Side-chain swaps in a minibinder against a gastropod liver-like fatty acid-binding protein

The binder covers a patch of the liver-like fatty acid-binding protein from Gastropoda where a helical segment meets several loops and the neighbouring strands. Leucine, valine, proline and tyrosine give this surface a nonpolar character, with acidic and basic side chains among them. The binder, 78 residues long, lays its first and second helices against it.

Target sequence: MDALLGKWQVIKEETVGMEEFLKAAGLPQDVVDLYTKLDYTVSTEKEGDGYKTHIVMEGVGEQDYTWKFGEEFEYAAIDGTKPRLAITKGENDTIVESYKLADVNREWTVTRSMDGDKMVAVTASKNGQMTQKLRKV

Starting binder sequence: SRAHRALLREILEIYRRHTRRYEAIMAREQSPEDRVELINLAVAMGEMHGLAVDAYKNLNPGASDEETEEAIAAFLAQ

Computed backbone of the complex, before any changes:
């Protein structure tokens, strides 16, 4: 977890499989095109005996939430939804973020790990997966 | 900023396009295929609505929820 702390900027040029993933989820091409252009940062810091995560999507908005490993919580997402999220430790200093939108029966995960000095974020659902890489800023 | 205004406009244009498609389908008898499309359109419209609210408030700090919704509705009606 310590390696994943700090502020991370998406490297849009290194995103793999995003269009295919979003289209498989039923999103129209114009929405897919919009999402592939958005810039964001994700920042995580220790706060008390837990963590605080702050996400900024450039030109749109921001969100934050506080969390502890293994404790499920709800947050207000930038897209106006209210997912439930639980964050657990995975193998080799990874974390697994497990998301649910129960009212529309959607579930997905984001697995975060280190690849050299970059963070790798793999988003997966029943529709497939995509990979984003982030640089520390 | 100019870039942020362009982004809001793009979000609103996508939202309007899907709203008009949704309404066109609702104005006719729906096949089972149409009903699936309406569900997908509703999801996309909800996502664009959320982004539009946030992007509008980013450009208009202090805007009330009512003001924001009126501005979005006005754009969709154009």
């Amino acid at each position: 977890m310590d390696a994943l702390l700090g502020k991370w900027q998406v490297i849009k040029e290194e995103t793999v499989g995003m269009e295919e993933f979003l289209k498989a989820a039923g999103l129209p091409q114009d929405v897919v095109d919009l999402y592939t252009k958005l810039d964001y940062t994700v920042s995580t810091e220790k706060e008390g005996d837990g963590y605080k995560t702050h996400i900024v999507m450039e030109g749109v908005g921001e969100q934050d939430y506080t969390w502890k490993f293994g404790e499920e919580f709800e947050y207000a997402a930038i897209d106006g939804t209210k997912p439930r999220l639980a964050i657990t430790k995975g193998e080799n200093d990874t974390i697994v973020e497990s998301y649910k939108l129960a009212d529309v029966n959607r579930e997905w995960t984001v697995t975060r790990s280190m690849d050299g000095d970059k963070m790798v974020a793999v988003t997966a659902s029943k529709n497939g997966q995509m990979t984003q890489k982030l640089r520390k800023v | 900023s100019r870039a942020h205004r362009a982004l809001l406009r793009e979000i609103l244009e996508i939202y309007r396009r899907h709203t008009r498609r949704y309404e066109a389908i609702m104005a006719r008898e729906q096949s089972p295929e149409d009903r699936v499309e309406l569900i997908n359109l509703a999801v996309a419209m909800g996502e664009m609505h959320g982004l539009a609210v946030d992007a509008y408030k980013n450009l208009n700090p202090g805007a009330s929820d009512e003001e924001t919704e009126e501005a979005i509705a006005a754009f969709l009606a154009q």

Structures and outcomes alike are computed, so each verdict reflects a predicted interface and no laboratory measurement. Each candidate is made from, and compared with, the baseline, meaning the best design so far.

(1) The swap is Met48 to Arg in the binder's second helix, where the methionine rests against target Val31 and Leu34. Predicted affinity falls sharply, and the starting design remains the baseline. The candidate cannot be placed on the target with confidence. A likely cause is that the charged arginine must give up water at a nonpolar spot that offers it nothing in return.

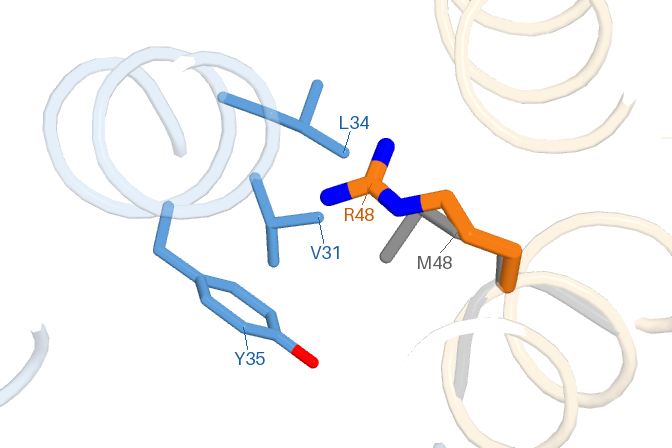
Binder Met48 to Arg is overlaid on the earlier pose, with the old side chain in gray, the new one in orange, and target Val31, Leu34 and Tyr35 in blue. In every panel, a dashed line is a polar contact in that particular model; the description keeps to bonds found in a majority of the models.

(2) In the first helix, binder Ile14 to Phe replaces a side chain lying against target Asp30 and Leu34. This candidate underperforms badly in silico. No reliable pose emerges, so its contacts are unknown, but the rigid ring may be too large for the space between the binder and target helices.

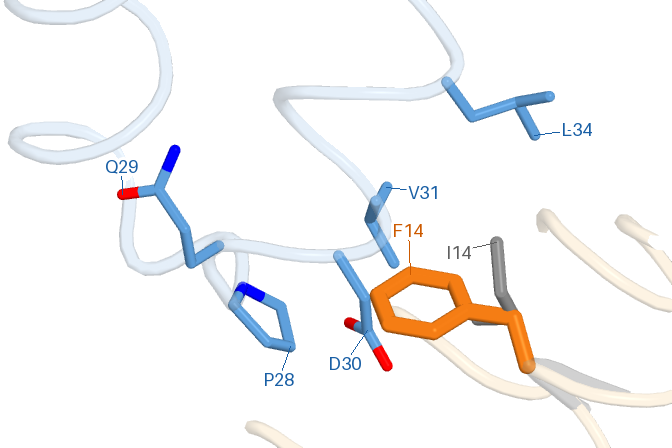
Binder Ile14 to Phe is superimposed on the earlier pose beside target Pro28, Gln29, Asp30, Val31 and Leu34.

(3) Binder His18 to Trp alters a first-helix residue that touches target Pro28 and Asp30 and hydrogen bonds to the latter. Predicted affinity is essentially unchanged, and the swap is not kept. Tryptophan preserves these contacts, probably because its ring also carries a hydrogen-bond donor. Elsewhere, binder Asn40 reaches target Gly26 and binder Met48 reaches target Tyr35, while binder Leu51 leaves target Asp79.

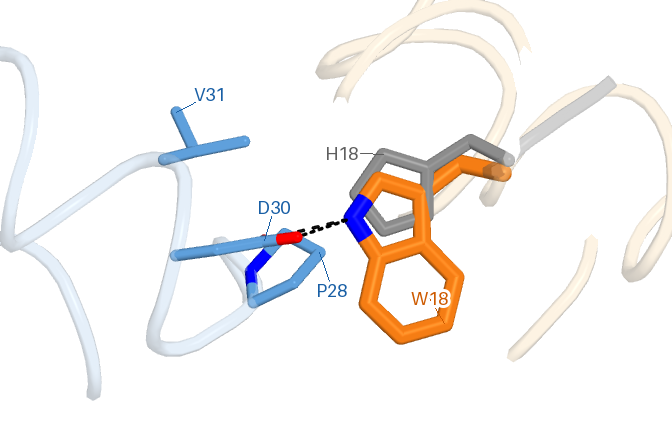
Binder His18 to Trp is shown with target Pro28, Asp30 and Val31.

(4) Binder Gly50 to Lys adds a side chain where the second helix only grazes the target loop of Ile78, Asp79 and Gly80. The result is a poorer predicted binder. Lysine lies along those loop residues, but the salt bridge from binder Glu47 to target Arg106 disappears. So do the contact of binder Leu51 with target Asp79 and the backbone hydrogen bond between binder Ala55 and target Val60. The added bulk seems to displace the helix.

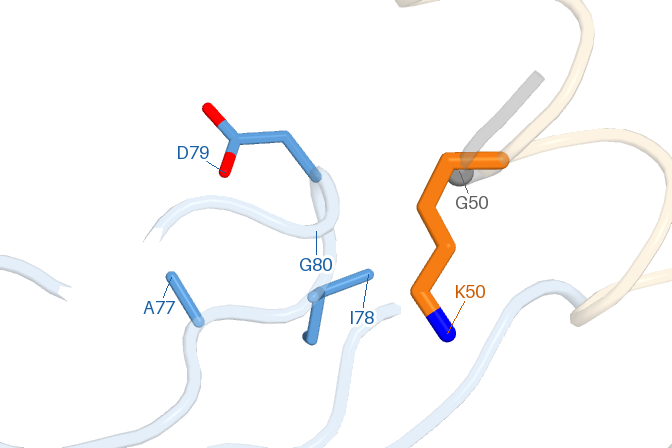
Binder Gly50 to Lys appears beside target Ala77, Ile78, Asp79 and Gly80.

(5) Farther along the second helix, binder Asn58 to Leu changes a residue that scarcely reaches target Gly59 and Val60. Predicted affinity falls. Leucine settles against Gly59, while binder Glu47 loses its salt bridge to target Arg106 and binder Leu51 parts from target Asp79. Touching a glycine probably buries too little of the leucine to offset these changes.

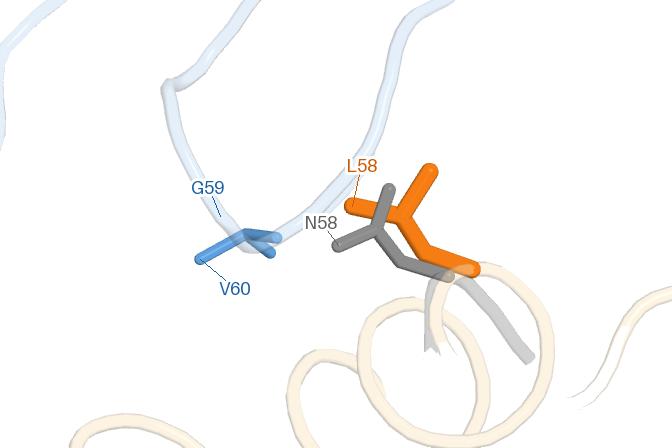
Binder Asn58 to Leu is drawn with target Gly59 and Val60.

(6) Binder Asn58 to Lys puts a charge at the same position, where asparagine only brushes target Gly59 and Val60. The candidate underperforms the baseline in silico. Lysine touches Gly59, and binder Leu7 gains a contact with target Val60, which does not explain the decline. Since a nonpolar and a charged replacement both fare worse, the site may prefer a short, neutral polar residue.

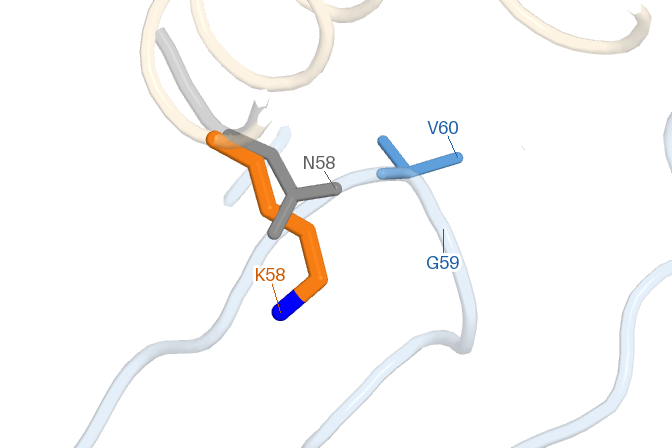
Binder Asn58 to Lys is drawn with target Gly59 and Val60.

(7) Binder Arg17 to Asn exchanges the first-helix residue that forms a salt bridge with target Asp30. Predicted affinity falls, so arginine stays. Asparagine makes no lasting contact with the target, presumably because it has neither the reach nor the positive charge to engage the aspartate.

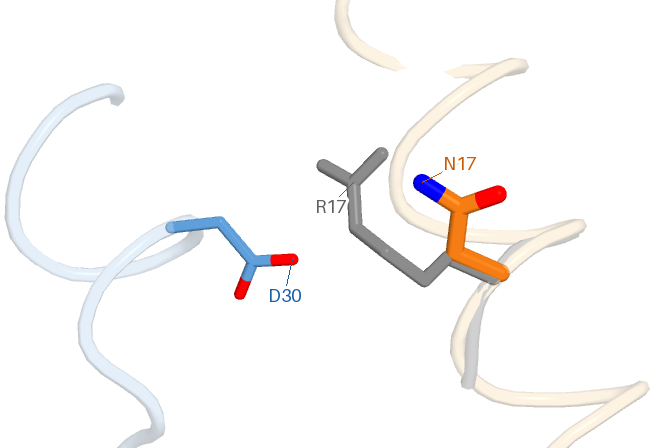
Binder Arg17 to Asn is shown with target Asp30.

(8) Binder Ile14 to Val trims one carbon from the side chain that meets target Asp30 and Leu34. This is a much poorer predicted binder. Valine still touches Asp30 but no longer reaches Leu34, and binder Leu51 loses target Asp79. Taken with the phenylalanine result, this suggests a closely fitted site that needs isoleucine's length and has little room for a ring.

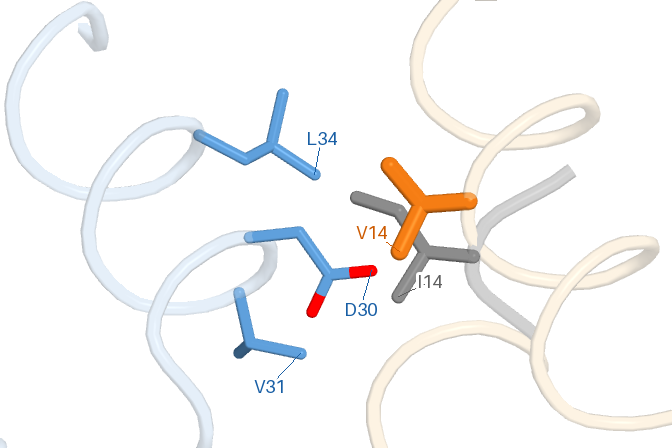
Binder Ile14 to Val appears with target Asp30, Val31 and Leu34.

(9) Binder His18 to Asn puts a small amide in place of the ring that contacts target Pro28 and hydrogen bonds to target Asp30. Predicted affinity rises, and this candidate becomes the baseline. Asparagine only skims target Pro28, Asp30 and Val31, while binder Asn40 gains a contact with target Gly26. That contact also appears with tryptophan, without benefit, so it cannot alone explain the gain. Perhaps the smaller residue lets the surrounding interface settle more easily.

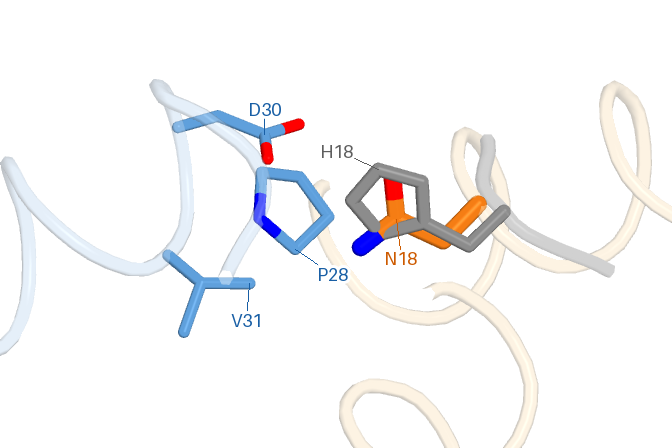
Binder His18 to Asn is shown with target Pro28, Asp30 and Val31.

(10) On the baseline carrying Asn18, binder Asp54 to Ser changes a second-helix residue that leans on target Val60. The candidate outperforms in silico, and the baseline now holds both Asn18 and Ser54. Serine keeps the Val60 contact and adds a hydrogen bond to the backbone of target Ile78. That bond is a plausible source of the gain, and removing a negative charge from the vicinity of target Asp79 may also help.

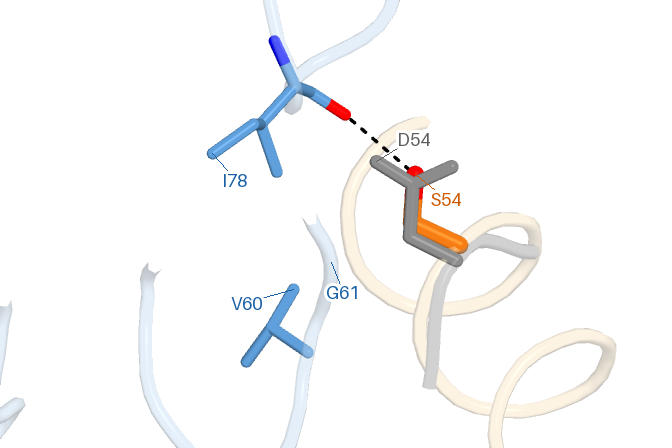
Binder Asp54 to Ser is drawn among target Val60, Gly61 and Ile78.

(11) Binder Glu10 to Phe replaces a first-helix residue that lies on target Leu34 and forms a salt bridge with target Lys37. Predicted affinity falls steeply. The binder's position on the target becomes uncertain, leaving no contacts to interpret. The bulky ring may fit poorly where a flexible chain can cover the leucine and keep its polar tip in water.

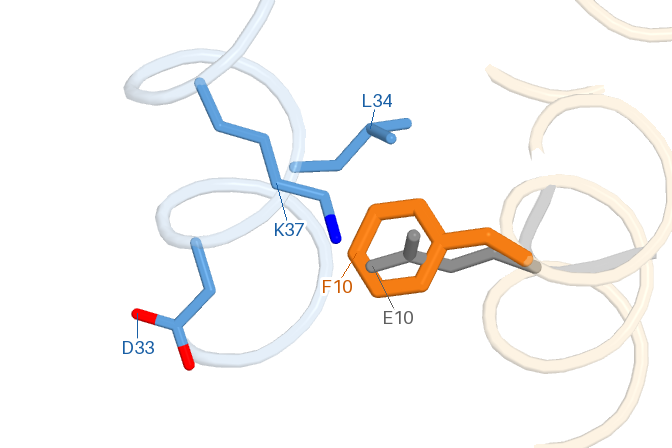
Binder Glu10 to Phe is overlaid on the earlier pose near target Asp33, Leu34 and Lys37.

(12) Binder Glu10 to Gln removes the charge but retains the shape of the residue touching target Leu34 and paired with target Lys37. The two designs perform about equally in silico, and the baseline keeps glutamate. Glutamine holds the Leu34 contact without the salt bridge. The charge pair therefore seems dispensable, and its loss is unlikely to account for the phenylalanine result.

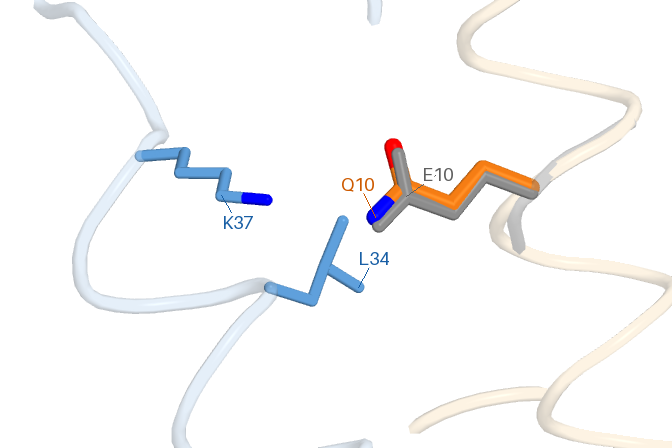
Binder Glu10 to Gln is shown with target Leu34 and Lys37.

(13) Binder Glu47 to Asp shortens a second-helix residue that hydrogen bonds to target Tyr35 and forms a salt bridge with target Arg106. Predicted affinity holds roughly steady, leaving the baseline as it is. Aspartate rests against Tyr35 and keeps the hydrogen bond, but it loses Arg106 and lies near the like charge of target Asp79. Charge pairing here appears to contribute little overall.

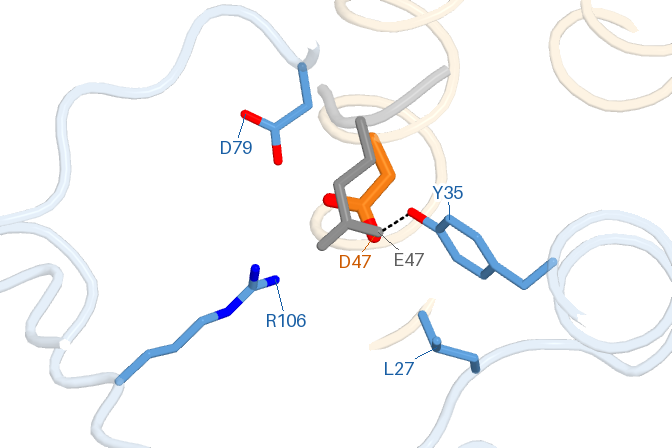
Binder Glu47 to Asp appears with target Leu27, Tyr35, Asp79 and Arg106.

(14) Binder Glu47 to Ile substitutes a hydrocarbon for the polar partner of target Tyr35 and Arg106. It yields a comparable predicted binder and is not carried forward. Isoleucine sits against Tyr35 with neither the hydrogen bond nor the salt bridge. Nonpolar contact with the tyrosine may compensate, or those polar bonds may be worth little once the cost of shedding water is paid.

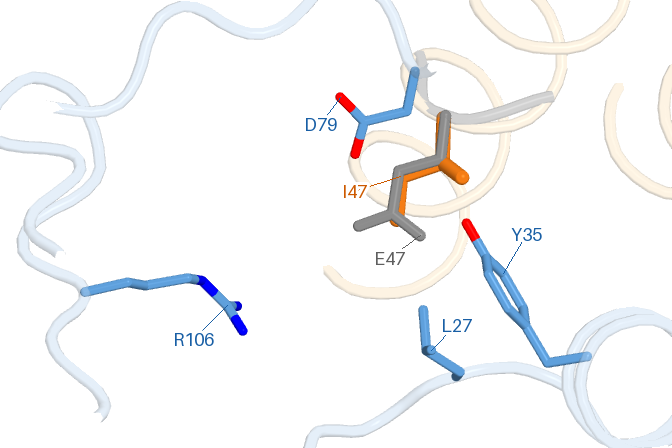
Binder Glu47 to Ile appears with target Leu27, Tyr35, Asp79 and Arg106.

(15) Binder Ala44 to Lys lengthens a small second-helix residue that abuts target Pro28. The candidate underperforms by a wide margin in silico. Lysine touches target Leu27 and Pro28 but brings its positive charge close to target Arg106. Binder Leu7 and Leu51 pick up target Val60 and Ile78, respectively, and binder Glu10 comes away from target Leu34. Repulsion and crowding probably outweigh the added contacts.

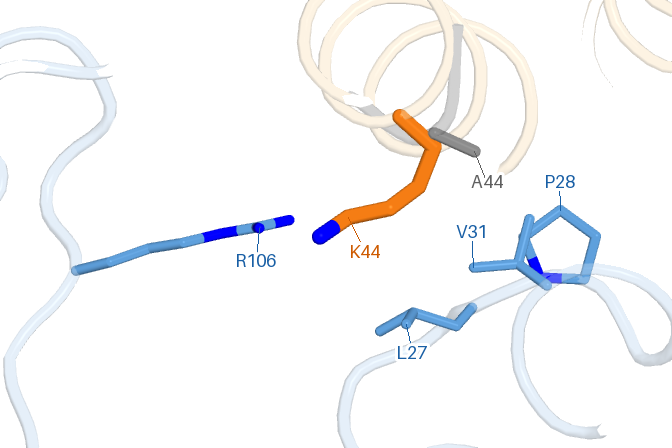
Binder Ala44 to Lys is drawn with target Leu27, Pro28, Val31 and Arg106.

(16) Binder Leu7 to Tyr enlarges a first-helix residue nestled against target Leu38 and Gly59. Predicted affinity falls. Tyrosine keeps both partners and adds target Leu34, while binder Ile11 shifts from that leucine to target Val60. Binder His4 loses its hydrogen bond to target Glu58, and binder Ser54 loses touch with Val60, although binder Val43 and Leu51 gain target Arg106 and Ile78, respectively. The ring appears to make room for itself at the expense of its neighbours' fit.

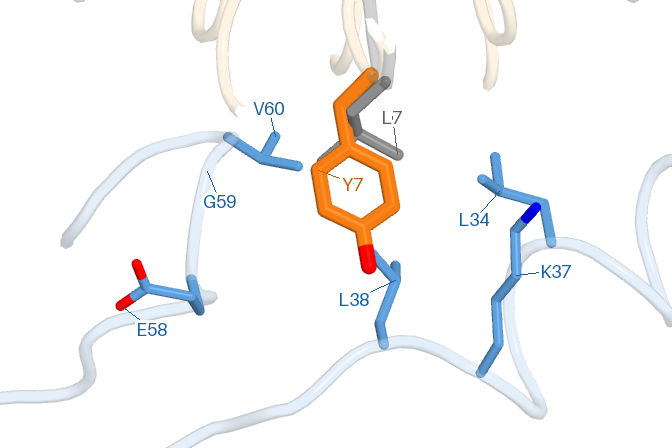
Binder Leu7 to Tyr is shown with target Leu34, Lys37, Leu38, Glu58, Gly59 and Val60.

(17) Binder Glu47 to Lys reverses the charge of the residue bonded to target Tyr35 and Arg106. Predicted affinity hardly moves, and glutamate is retained. Lysine gives up both partners and lies against target Leu27 instead. With acidic, nonpolar and basic residues all faring alike, this position seems to matter less than its polar bonds would suggest.

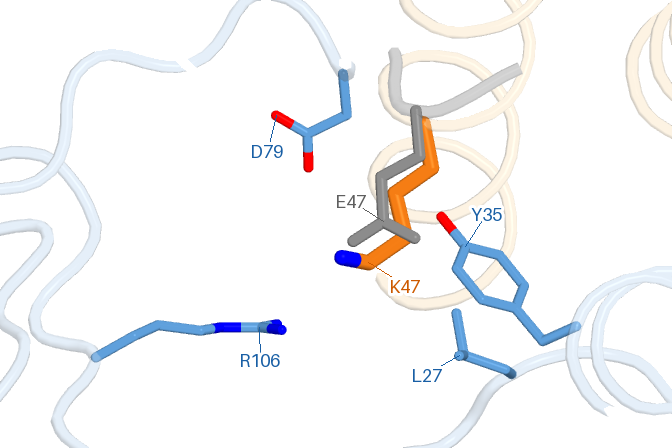
Binder Glu47 to Lys appears with target Leu27, Tyr35, Asp79 and Arg106.

The best design overall is candidate 10, which combines His18 to Asn with Asp54 to Ser. It is a far better predicted binder than the starting design, and its interface is modelled with confidence. In this complex, binder Asn18 does form a hydrogen bond to target Asp30.

Final binder sequence: SRAHRALLREILEIYRRNTRRYEAIMAREQSPEDRVELINLAVAMGEMHGLAVSAYKNLNPGASDEETEEAIAAFLAQ

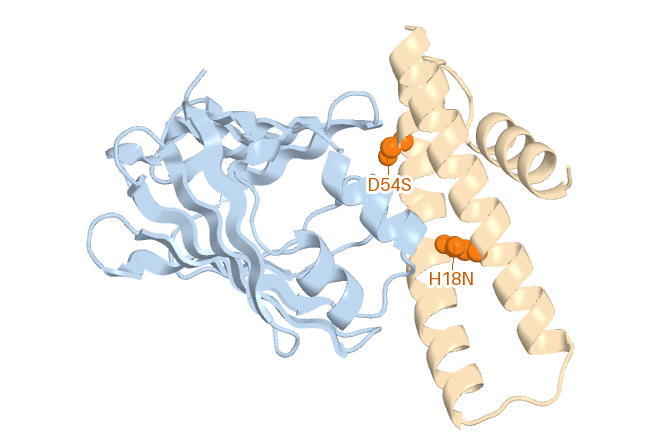
The whole final complex has the target in pale blue and the binder in pale orange, with binder Asn18 and Ser54 as orange spheres.

The predictions favor a binder that covers target Val31 and Leu34 with well-fitted nonpolar side chains, notably isoleucine at binder position 14 and methionine at 48. Leucine at 7 and a small alanine at 44 flank this core, meeting target Leu38 and Pro28, respectively. Binder Ile11 and Leu51 extend the nonpolar surface, and binder His4 and Ala55 supply hydrogen bonds, though no swap tests them. Around the core, the predictions favor arginine at 17 to pair with target Asp30, asparagine at 18 and 58, and serine at 54 to bond with the backbone of target Ile78. Binder position 10 accepts glutamate or glutamine, and position 47 tolerates varied chemistry.

The changes to avoid in the binder, on this computed evidence, are arginine at 48, lysine at 44 or 50, aromatic rings at 7, 10 or 14, shorter side chains at 14 or 17, and leucine or lysine at 58. On this surface, the predictions favor a close nonpolar fit bordered by suitable polar residues over extra contacts gained through bulk.